A binder for this site on the PTS EIIA type-4 domain-containing protein from Eubacteriales has two kinds of chemistry to satisfy. The mostly helical surface presents a patch of methionine, phenylalanine, proline and valine, bordered by acidic side chains and exposed backbone. Covering the nonpolar patch is favorable, but polar groups that lose their water in the process need new partners. All structures and binding effects described here are computed, and none has been measured at the bench.

Target sequence: MVSILIIGHGNFATGALSATRLVAGAPENVYALDFPEGMSAEELKEAMQARLAAIETPEILVMADLAGGTPFRTAVELKMTMPEKQIRVVAGTSMPALMEAAFSSDSMDLAELTADVIQTGVEGFVDWDAQTADEEEPEFEDGL

Starting design, a 93-residue minibinder: SEEEEVKRLREEYLEIHKEISDEIYELVKEIPEEAELARKKLGPLEKFIEQIKEEAGKYTLEEALNKFNAVVYMLEFTLRQARRARREWERRQ

The predicted pose of the binder on its target:
């Protein structure tokens, strides 16, 4: 089983968890940690370290809002200092990515889940107009 | 009742899961790693539908529909992935 830790600026992590619970259930292995206004990077690091240490599964997928942001960078730092845990950190978290993580975290190992979550997240964007354009009928008659 | 409606929807969505899963497995049956990946994605979705039955009294009809629609959304993703894998495999034959 892989545990999921959602992280991000403001209420991103708790908001994303709230949406995930509504549409995909609320597995006990999915956690959230916010980086709200007024919290220092050092306070975030202490909170995140405590959360990662409290998670009993050895495999953890950390899903951040934005690559290069303070939550993302803090997770990468902690990954390097916690060798007893297997931690992977991704960013660009979306609802499709989170739904896949929630559904498949018990059936995949960390490497499989990470790759699958990234692919699902990247493919999760839908442009309504582009979709309907692909349904156009052929304009040409037989007699090429 | 809402509970009876949720139970009926469960049966309907189990049928949808089966129909889409059968198509996925047909697409990837000759590609062992893709077949295993499909099983790892589809099994949990079926379990989730079954859990909604066990917890039918906990959900309004709208809440149950949100959860069922999430399952269909993920089934469609898995189907698209299987179609892509099939096309790539056929190119290599």
């Amino acid at each position: 089983m892989v545990s999921i830790l959602i992280i991000g600026h403001g209420n991103f992590a708790t908001g994303a968890l709230s949406a995930t619970r509504l549409v995909a259930g609320a597995p006990e292995n999915v956690y959230a940690l916010d980086f709200p206004e007024g919290m220092s990077a050092e306070e975030l690091k202490e909170a995140m370290q405590a959360r990662l240490a409290a998670i009993e599964t050895p495999e953890i997928l950390v899903m951040a809002d934005l690559a290069g942001g303070t939550p993302f960078r803090t997770a990468v730092e902690l990954k390097m200092t916690m060798p007893e845990k297997q931690i992977r950190v991704v960013a660009g978290t979306s609802m499709p990515a989170l739904m896949e993580a929630a559904f498949s975290s018990d059936s995949m190992d960390l490497a499989e889940l990470t790759a699958d979550v990234i692919q699902t997240g990247v493919e999760g964007f839908v442009d309504w107009d582009a979709q309907t354009a692909d349904e156009e009928e052929p304009e040409f008659e037989d007699g090429l | 009742s809402e509970e009876e409606e949720v139970k009926r929807l469960r049966e309907e969505y189990l049928e949808i899961h089966k129909e889409i899963s059968d198509e996925i497995y047909e697409l990837v049956k000759e590609i062992p790693e893709e077949a295993e990946l499909a099983r790892k994605k589809l099994g949990p979705l079926e379990k989730f539908i079954e859990q909604i039955k066990e917890e039918a009294g906990k959900y309004t009809l709208e809440e149950a529909l949100n959860k069922f629609n999430a399952v269909v959304y993920m089934l469609e993703f898995t189907l698209r992935q299987a179609r892509r894998a099939r096309r790539e495999w056929e190119r290599r034959q």

The binder meets the target with its second and third helices. On helix 2, K40 and K41 pair with target E112 and D116, while L45 and F48 lie against target F103. On helix 3, M74 sits over the nonpolar patch, K67 reaches the backbone of target R21 and L22, and R84 pairs with target E123. Every mutation is in the binder, and each mutant is built on the running best and compared with it.

## Mutant 1: K41→S

K41, on helix 2, lies against target M108 and forms a salt bridge with D116. Shortening it to serine is predicted to weaken binding. Serine only grazes the target, and although binder Q81 picks up a hydrogen bond to D116 and other contacts appear, they apparently do not replace the lysine's reach and charge.

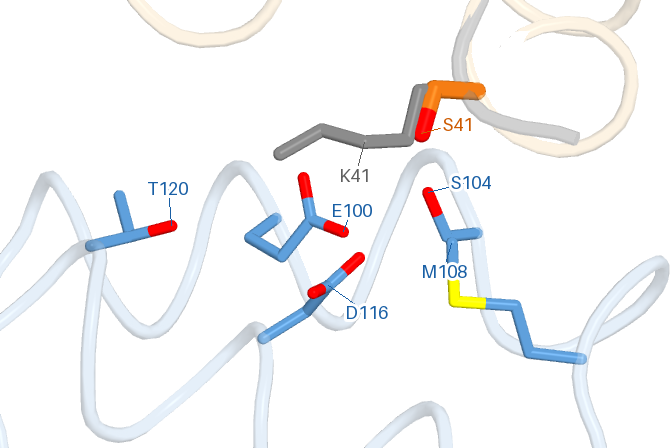
K41→S near target E100, S104, M108 and D116, with the old side chain in gray, the new one in orange and target residues in blue. Each close-up shows one of several predicted models, with close polar atoms joined by dashes; the discussion ignores those that don't recur across predictions.

## Mutant 2: K40→G + R84→F

K40 rests on target S107 and M108, hydrogen-bonds to S107 through its backbone and pairs with E112. R84, on helix 3, pairs with target E123. The double mutation is predicted to weaken binding severely, and no reliable bound arrangement emerges. Removing two positive charges that face acids is a plausible cause, and glycine may also loosen helix 2.

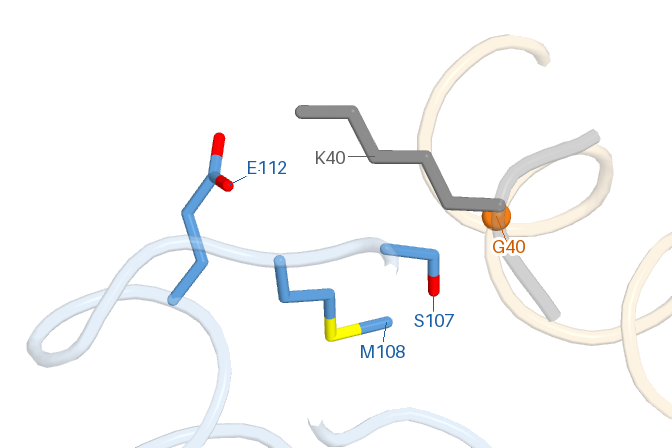
K40→G beside target S107, M108 and E112.

## Mutant 3: P44→N + F77→Y

P44, on helix 2, only brushes target F103 and S107, while F77, on helix 3, leans on target T120 and E123. Predicted binding is much weaker, and the binder cannot be placed with confidence. The added hydroxyl may be hard to accommodate, or losing proline may reshape helix 2, but the two effects cannot be separated.

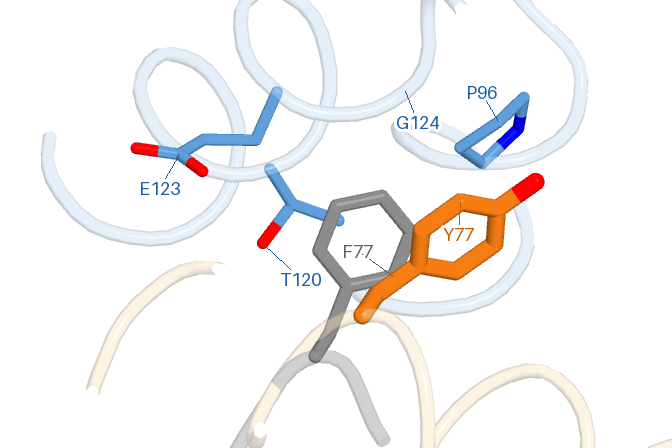
F77→Y among target P96, T120, E123 and G124.

## Mutant 4: R10→Y

R10 sits on helix 1 and has no lasting contact with the target. Tyrosine here is predicted to strengthen binding, and this mutant replaces the starting design as the running best. Y10 makes no lasting contact either, so the interface does not explain the gain.

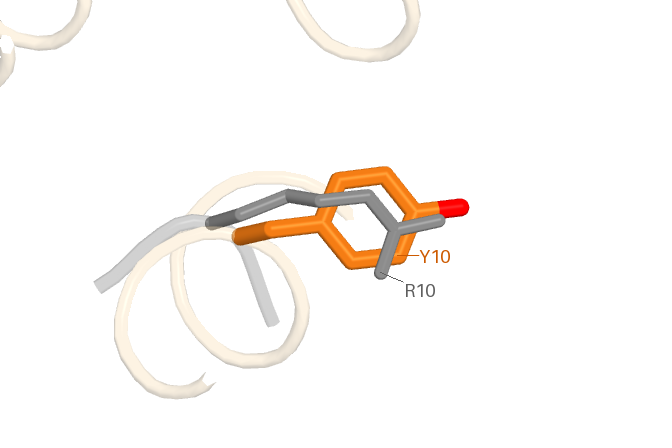
R10→Y, with no target residue close enough to be drawn.

## Mutant 5: K41→Y + L45→I

Both positions are on helix 2, where K41 pairs with target D116 and L45 touches target F103. Together the mutations are predicted to weaken binding greatly, leaving no trustworthy model of the complex. Losing the lysine's charge fits the serine result, though the branched isoleucine may also sit poorly against F103.

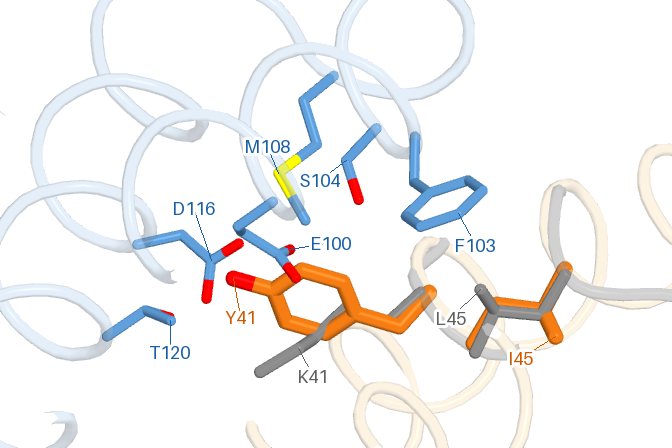
K41→Y + L45→I laid onto the earlier design's pose, near target E100, F103, M108 and D116.

## Mutant 6: K41→Q + R84→Y

K41 and R84 form salt bridges with target D116 and E123, respectively. This pair is predicted to weaken binding sharply, and the binder's placement becomes uncertain. Glutamine and tyrosine can form hydrogen bonds, but both are neutral, so the likely cost is two acids deprived of their countercharges.

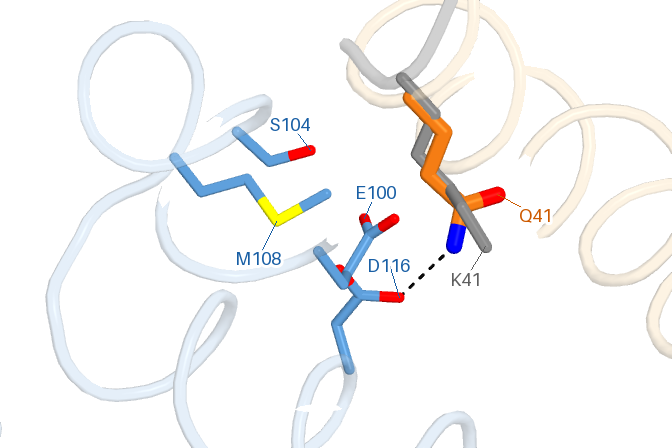
K41→Q near target E100, S104, M108 and D116.

## Mutant 7: K40→N + R87→H

K40 engages target S107, M108 and E112, whereas R87, on helix 3, has no steady partner on the target. The mutations are predicted to weaken binding. N40 preserves the backbone hydrogen bond and the packing but loses the salt bridge to E112, and H87 remains unengaged. The missing ion pair is the simplest explanation, although the histidine could contribute.

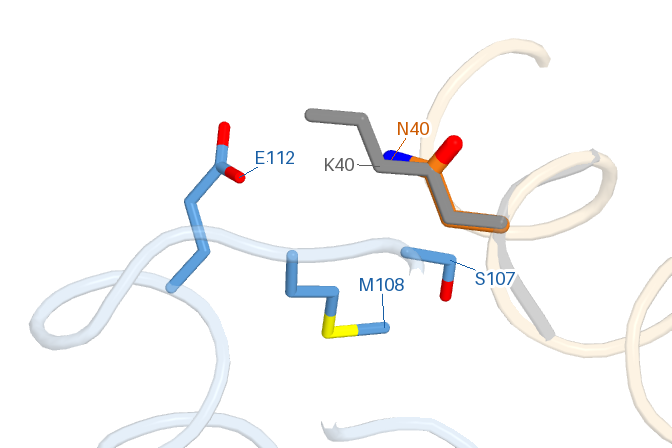
K40→N beside target S107, M108 and E112.

## Mutant 8: A70→S + F77→L

On helix 3, A70 touches target V23, and F77 lies over target T120 and E123. The combination is predicted to strengthen binding, so both mutations join Y10 in the running best. S70 adds a hydrogen bond to the V23 backbone, and L77 keeps the phenylalanine's partners. Binder Y73 also trades its contact with target M99 for a hydrogen bond to the backbone of G124. The new hydrogen bonds may help, or the smaller leucine may let the helix settle better.

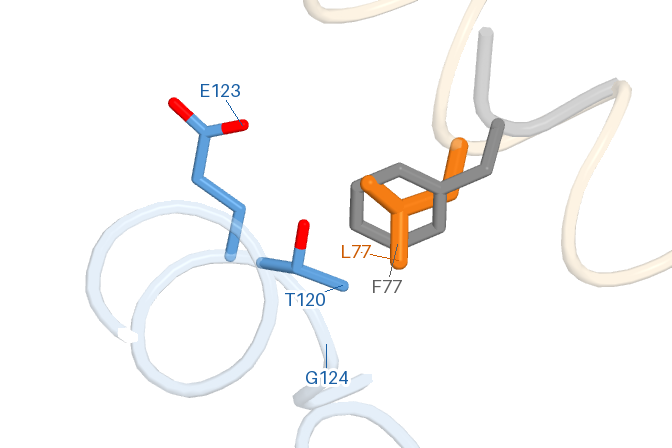
F77→L against target T120, E123 and G124.

## Mutant 9: K40→R

K40 runs past target S107 and M108 to reach E112. Arginine at this position is predicted to weaken binding. It retains the packing, the backbone hydrogen bond and the salt bridge, so the contacts offer no explanation. Positive charge alone seems insufficient here.

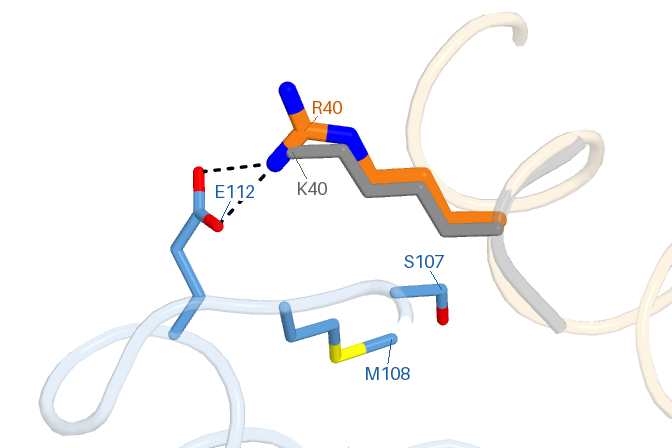
K40→R beside target S107, M108 and E112.

## Mutant 10: Y73→M + R80→L

Y73, on helix 3, rests on target P96 and hydrogen-bonds to the G124 backbone, while R80 skims target E123 and V126. Predicted binding weakens with these replacements. M73 contacts target M99 instead, L80 stays marginal, and binder L77 shifts from target T120 toward G124. Giving up the tyrosine's ring and hydrogen bond may be the cost, along with a positive charge near E123.

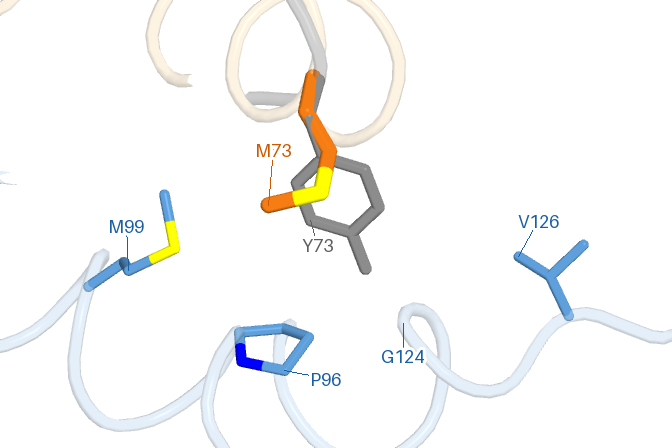
Y73→M among target P96, M99, G124 and V126.

## Mutant 11: K40→V + Y73→F

K40 makes polar links to target S107 and E112, and Y73 makes one to the backbone of target G124. The two mutations are predicted to weaken binding substantially. V40 still touches S107 and M108, and F73 still covers target P96, but all of those polar links disappear. Packing alone appears to be a poor substitute, though the loss cannot be assigned to either position.

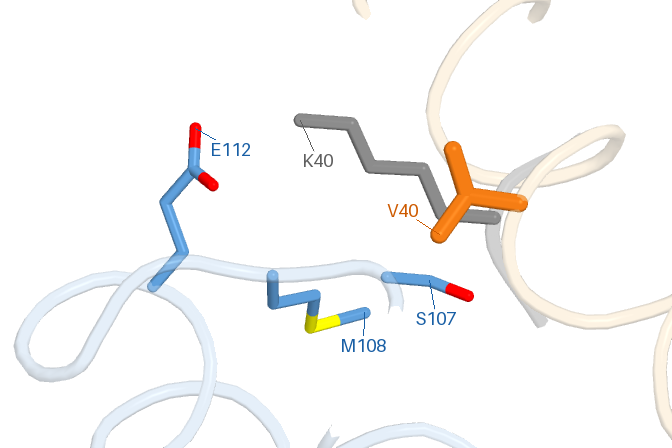
K40→V beside target S107, M108 and E112.

## Mutant 12: K67→F

K67, on helix 3, donates hydrogen bonds to the backbone of target R21 and L22. Phenylalanine leaves predicted binding about the same, and the running best keeps lysine. The ring spreads over target L22, V23, A24 and G25, suggesting that nonpolar contact roughly repays the lost hydrogen bonds.

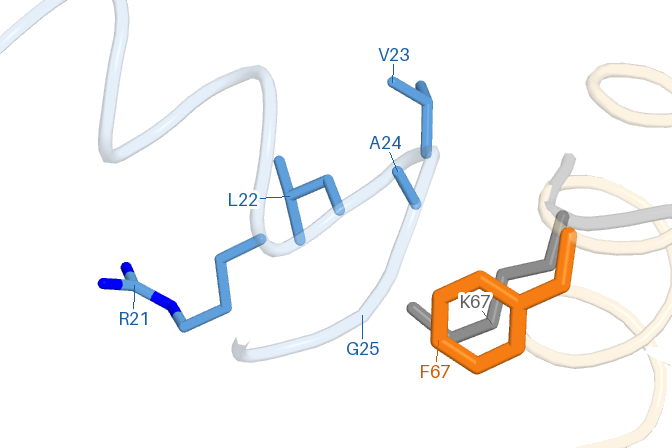
K67→F along target R21 through G25.

## Mutant 13: K40→N + K41→R

These neighboring lysines pair with target E112 and D116, and K41 also lies against target E100 and M108. Replacing both is predicted to weaken binding by a wide margin. R41 forms salt bridges with E100 and D116 and a hydrogen bond to target T120, but N40 loses E112, which now lies close to binder E36. That repulsion and the missing ion pair may outweigh the arginine's new contacts, or arginine may itself fit poorly.

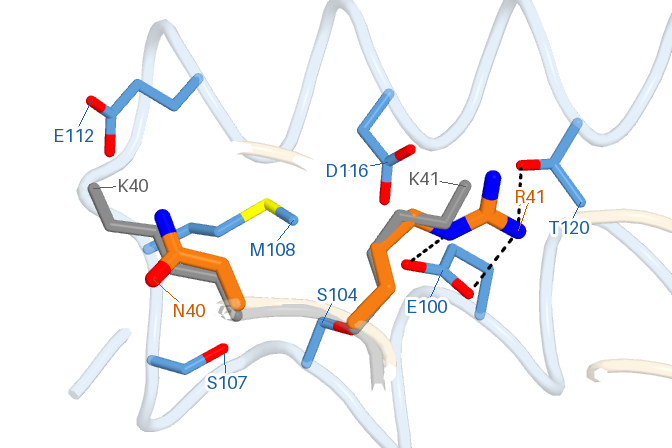
K40→N + K41→R near target E100, S107, M108, E112, D116 and T120.

## Mutant 14: L45→F + M74→G

L45 and M74 approach target F103 from different helices, and M74 also covers target M99 and E100. The prediction is for far weaker binding. F45 still meets F103, but G74 has no sustained contact. Removing the methionine probably leaves a hollow in the middle of the interface, and glycine may destabilize helix 3 as well.

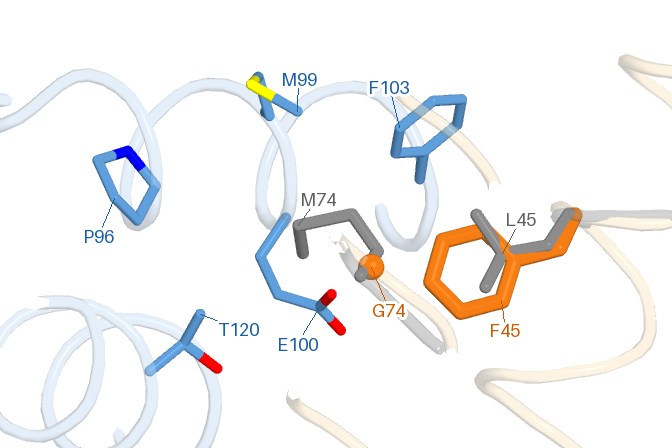
L45→F + M74→G near target P96, M99, E100 and F103.

## Mutant 15: K41→L + M74→F

K41 supplies the salt bridge to target D116, and M74 fits against target M99, E100 and F103. This more hydrophobic pair is predicted to weaken binding greatly. L41 retains only target M108, while F74 adds target P96 to the methionine's partners. Binder K40 loses its hydrogen bond to target S107, and S70 its packing against target V23. The rigid ring may be nudging the binder out of position, compounding the lost charge.

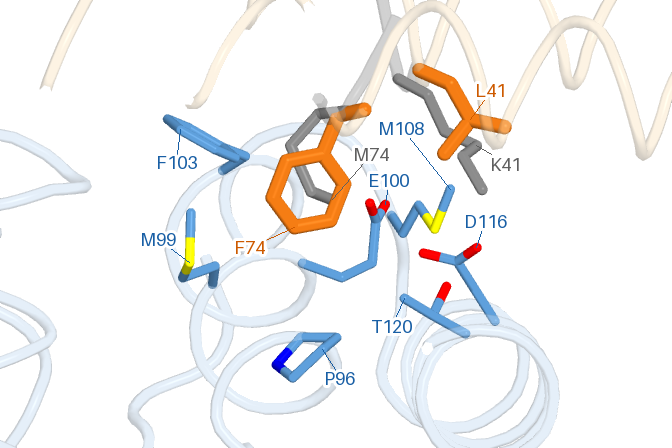
K41→L + M74→F near target P96, M99, F103, M108 and D116.

## Mutant 16: L45→F + R80→A

L45 contacts target F103, and R80 sits at the fringe of target E123 and V126. The pair is predicted to weaken binding. F45 keeps F103, and A80 falls out of contact, so either extra bulk or lost charge could be responsible. Mutant 14 shares L45→F and fares much worse, which points to M74→G as a costly change there.

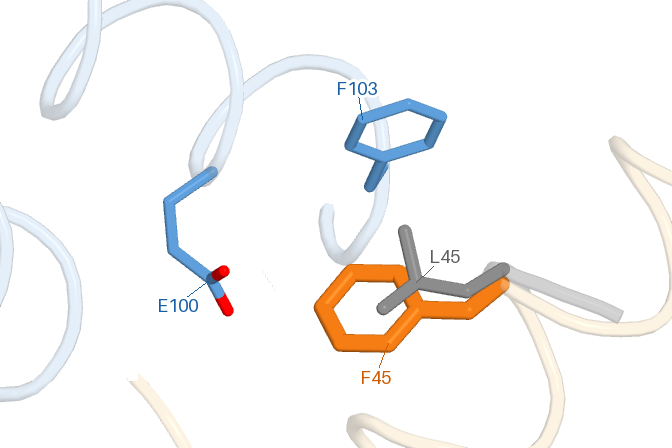
L45→F beside target E100 and F103.

## Mutant 17: L77→I + Q81→L

L77 lies against target T120 and E123, and Q81, one turn along helix 3, hydrogen-bonds to the same two residues. These mutations are predicted to strengthen binding, and both enter the running best. I77 extends its contact to target G124, L81 rests on target Q119 and E123, and binder R80 gains a salt bridge to E123. Aliphatic side chains probably suit the carbon-rich flank of this target helix while arginines satisfy its charge, but neither mutation can be credited alone.

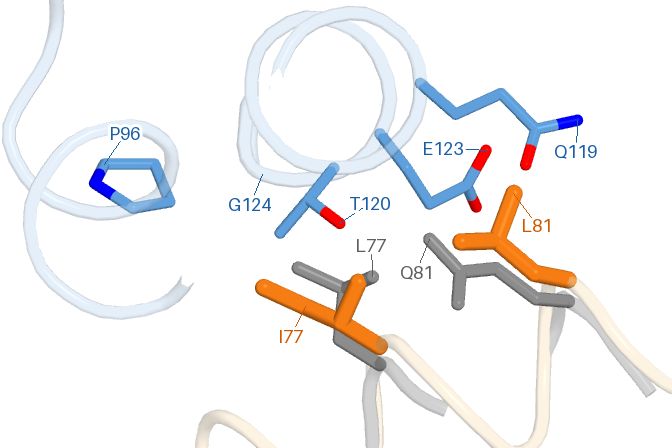
L77→I + Q81→L against target Q119, T120, E123 and G124.

## Mutant 18: S70→A

S70 touches target V23 and hydrogen-bonds to its backbone. Restoring alanine leaves predicted binding essentially unchanged, so serine stays. A70 keeps the packing without the hydrogen bond, which therefore seems to add little. This hints that F77→L mattered more in mutant 8, although the surrounding sequence has since changed.

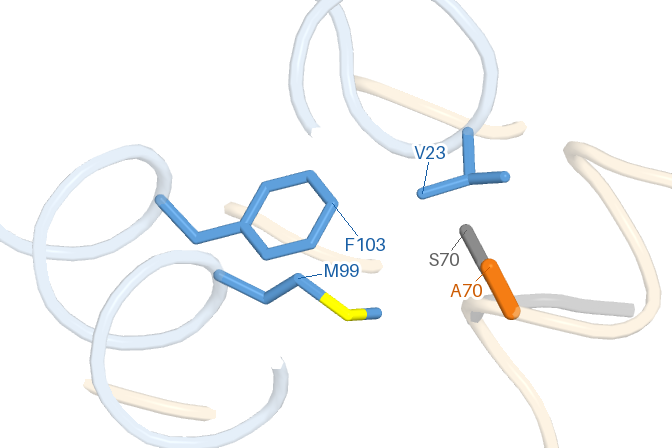
S70→A near target V23, M99 and F103.

## The best design

The best design overall carries R10→Y + A70→S + F77→I + Q81→L. It is predicted to bind far more strongly than the starting design, and its interface is modelled with confidence.

Final sequence: SEEEEVKRLYEEYLEIHKEISDEIYELVKEIPEEAELARKKLGPLEKFIEQIKEEAGKYTLEEALNKFNSVVYMLEITLRLARRARREWERRQ

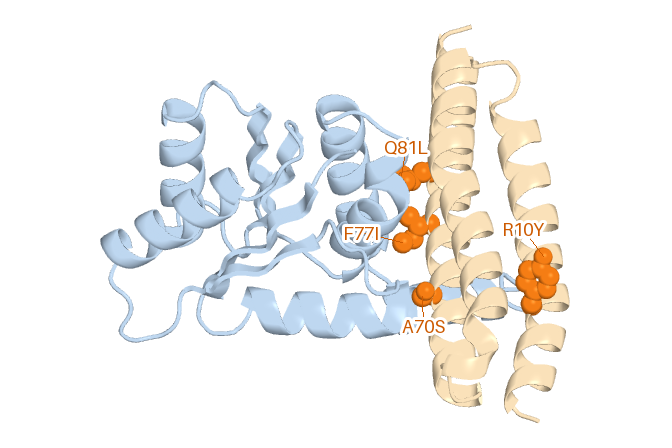
The whole final complex, with the target in pale blue, the binder in pale orange and side chains that differ from the start as orange spheres.

## What this target wants

The predictions favor a nonpolar center with positive charges around it. Binder P44, L45, F48 and M74 gather around target F103, with methionine also covering M99 and E100. Binder Y73 offers a ring to target P96 and M99 and a hydroxyl to the G124 backbone. Aliphatic residues at 77 and 81, best as isoleucine and leucine together, suit the target helix from Q119 to G124.

At the edges, the predictions favor lysines at binder positions 40 and 41 for target E112 and D116, and arginines at 80 and 84 for target E123. Position 67 accepts lysine or phenylalanine, and position 70 alanine or serine. Tyrosine at 10 is favored for reasons the contacts do not reveal.

The clearest thing to avoid is replacing K40 or K41, since every mutant that does so is predicted to bind more weakly, even with arginine. On the less direct evidence of paired mutations, the predictions also discourage replacing L45, Y73 or M74, or removing the arginines that face target E123.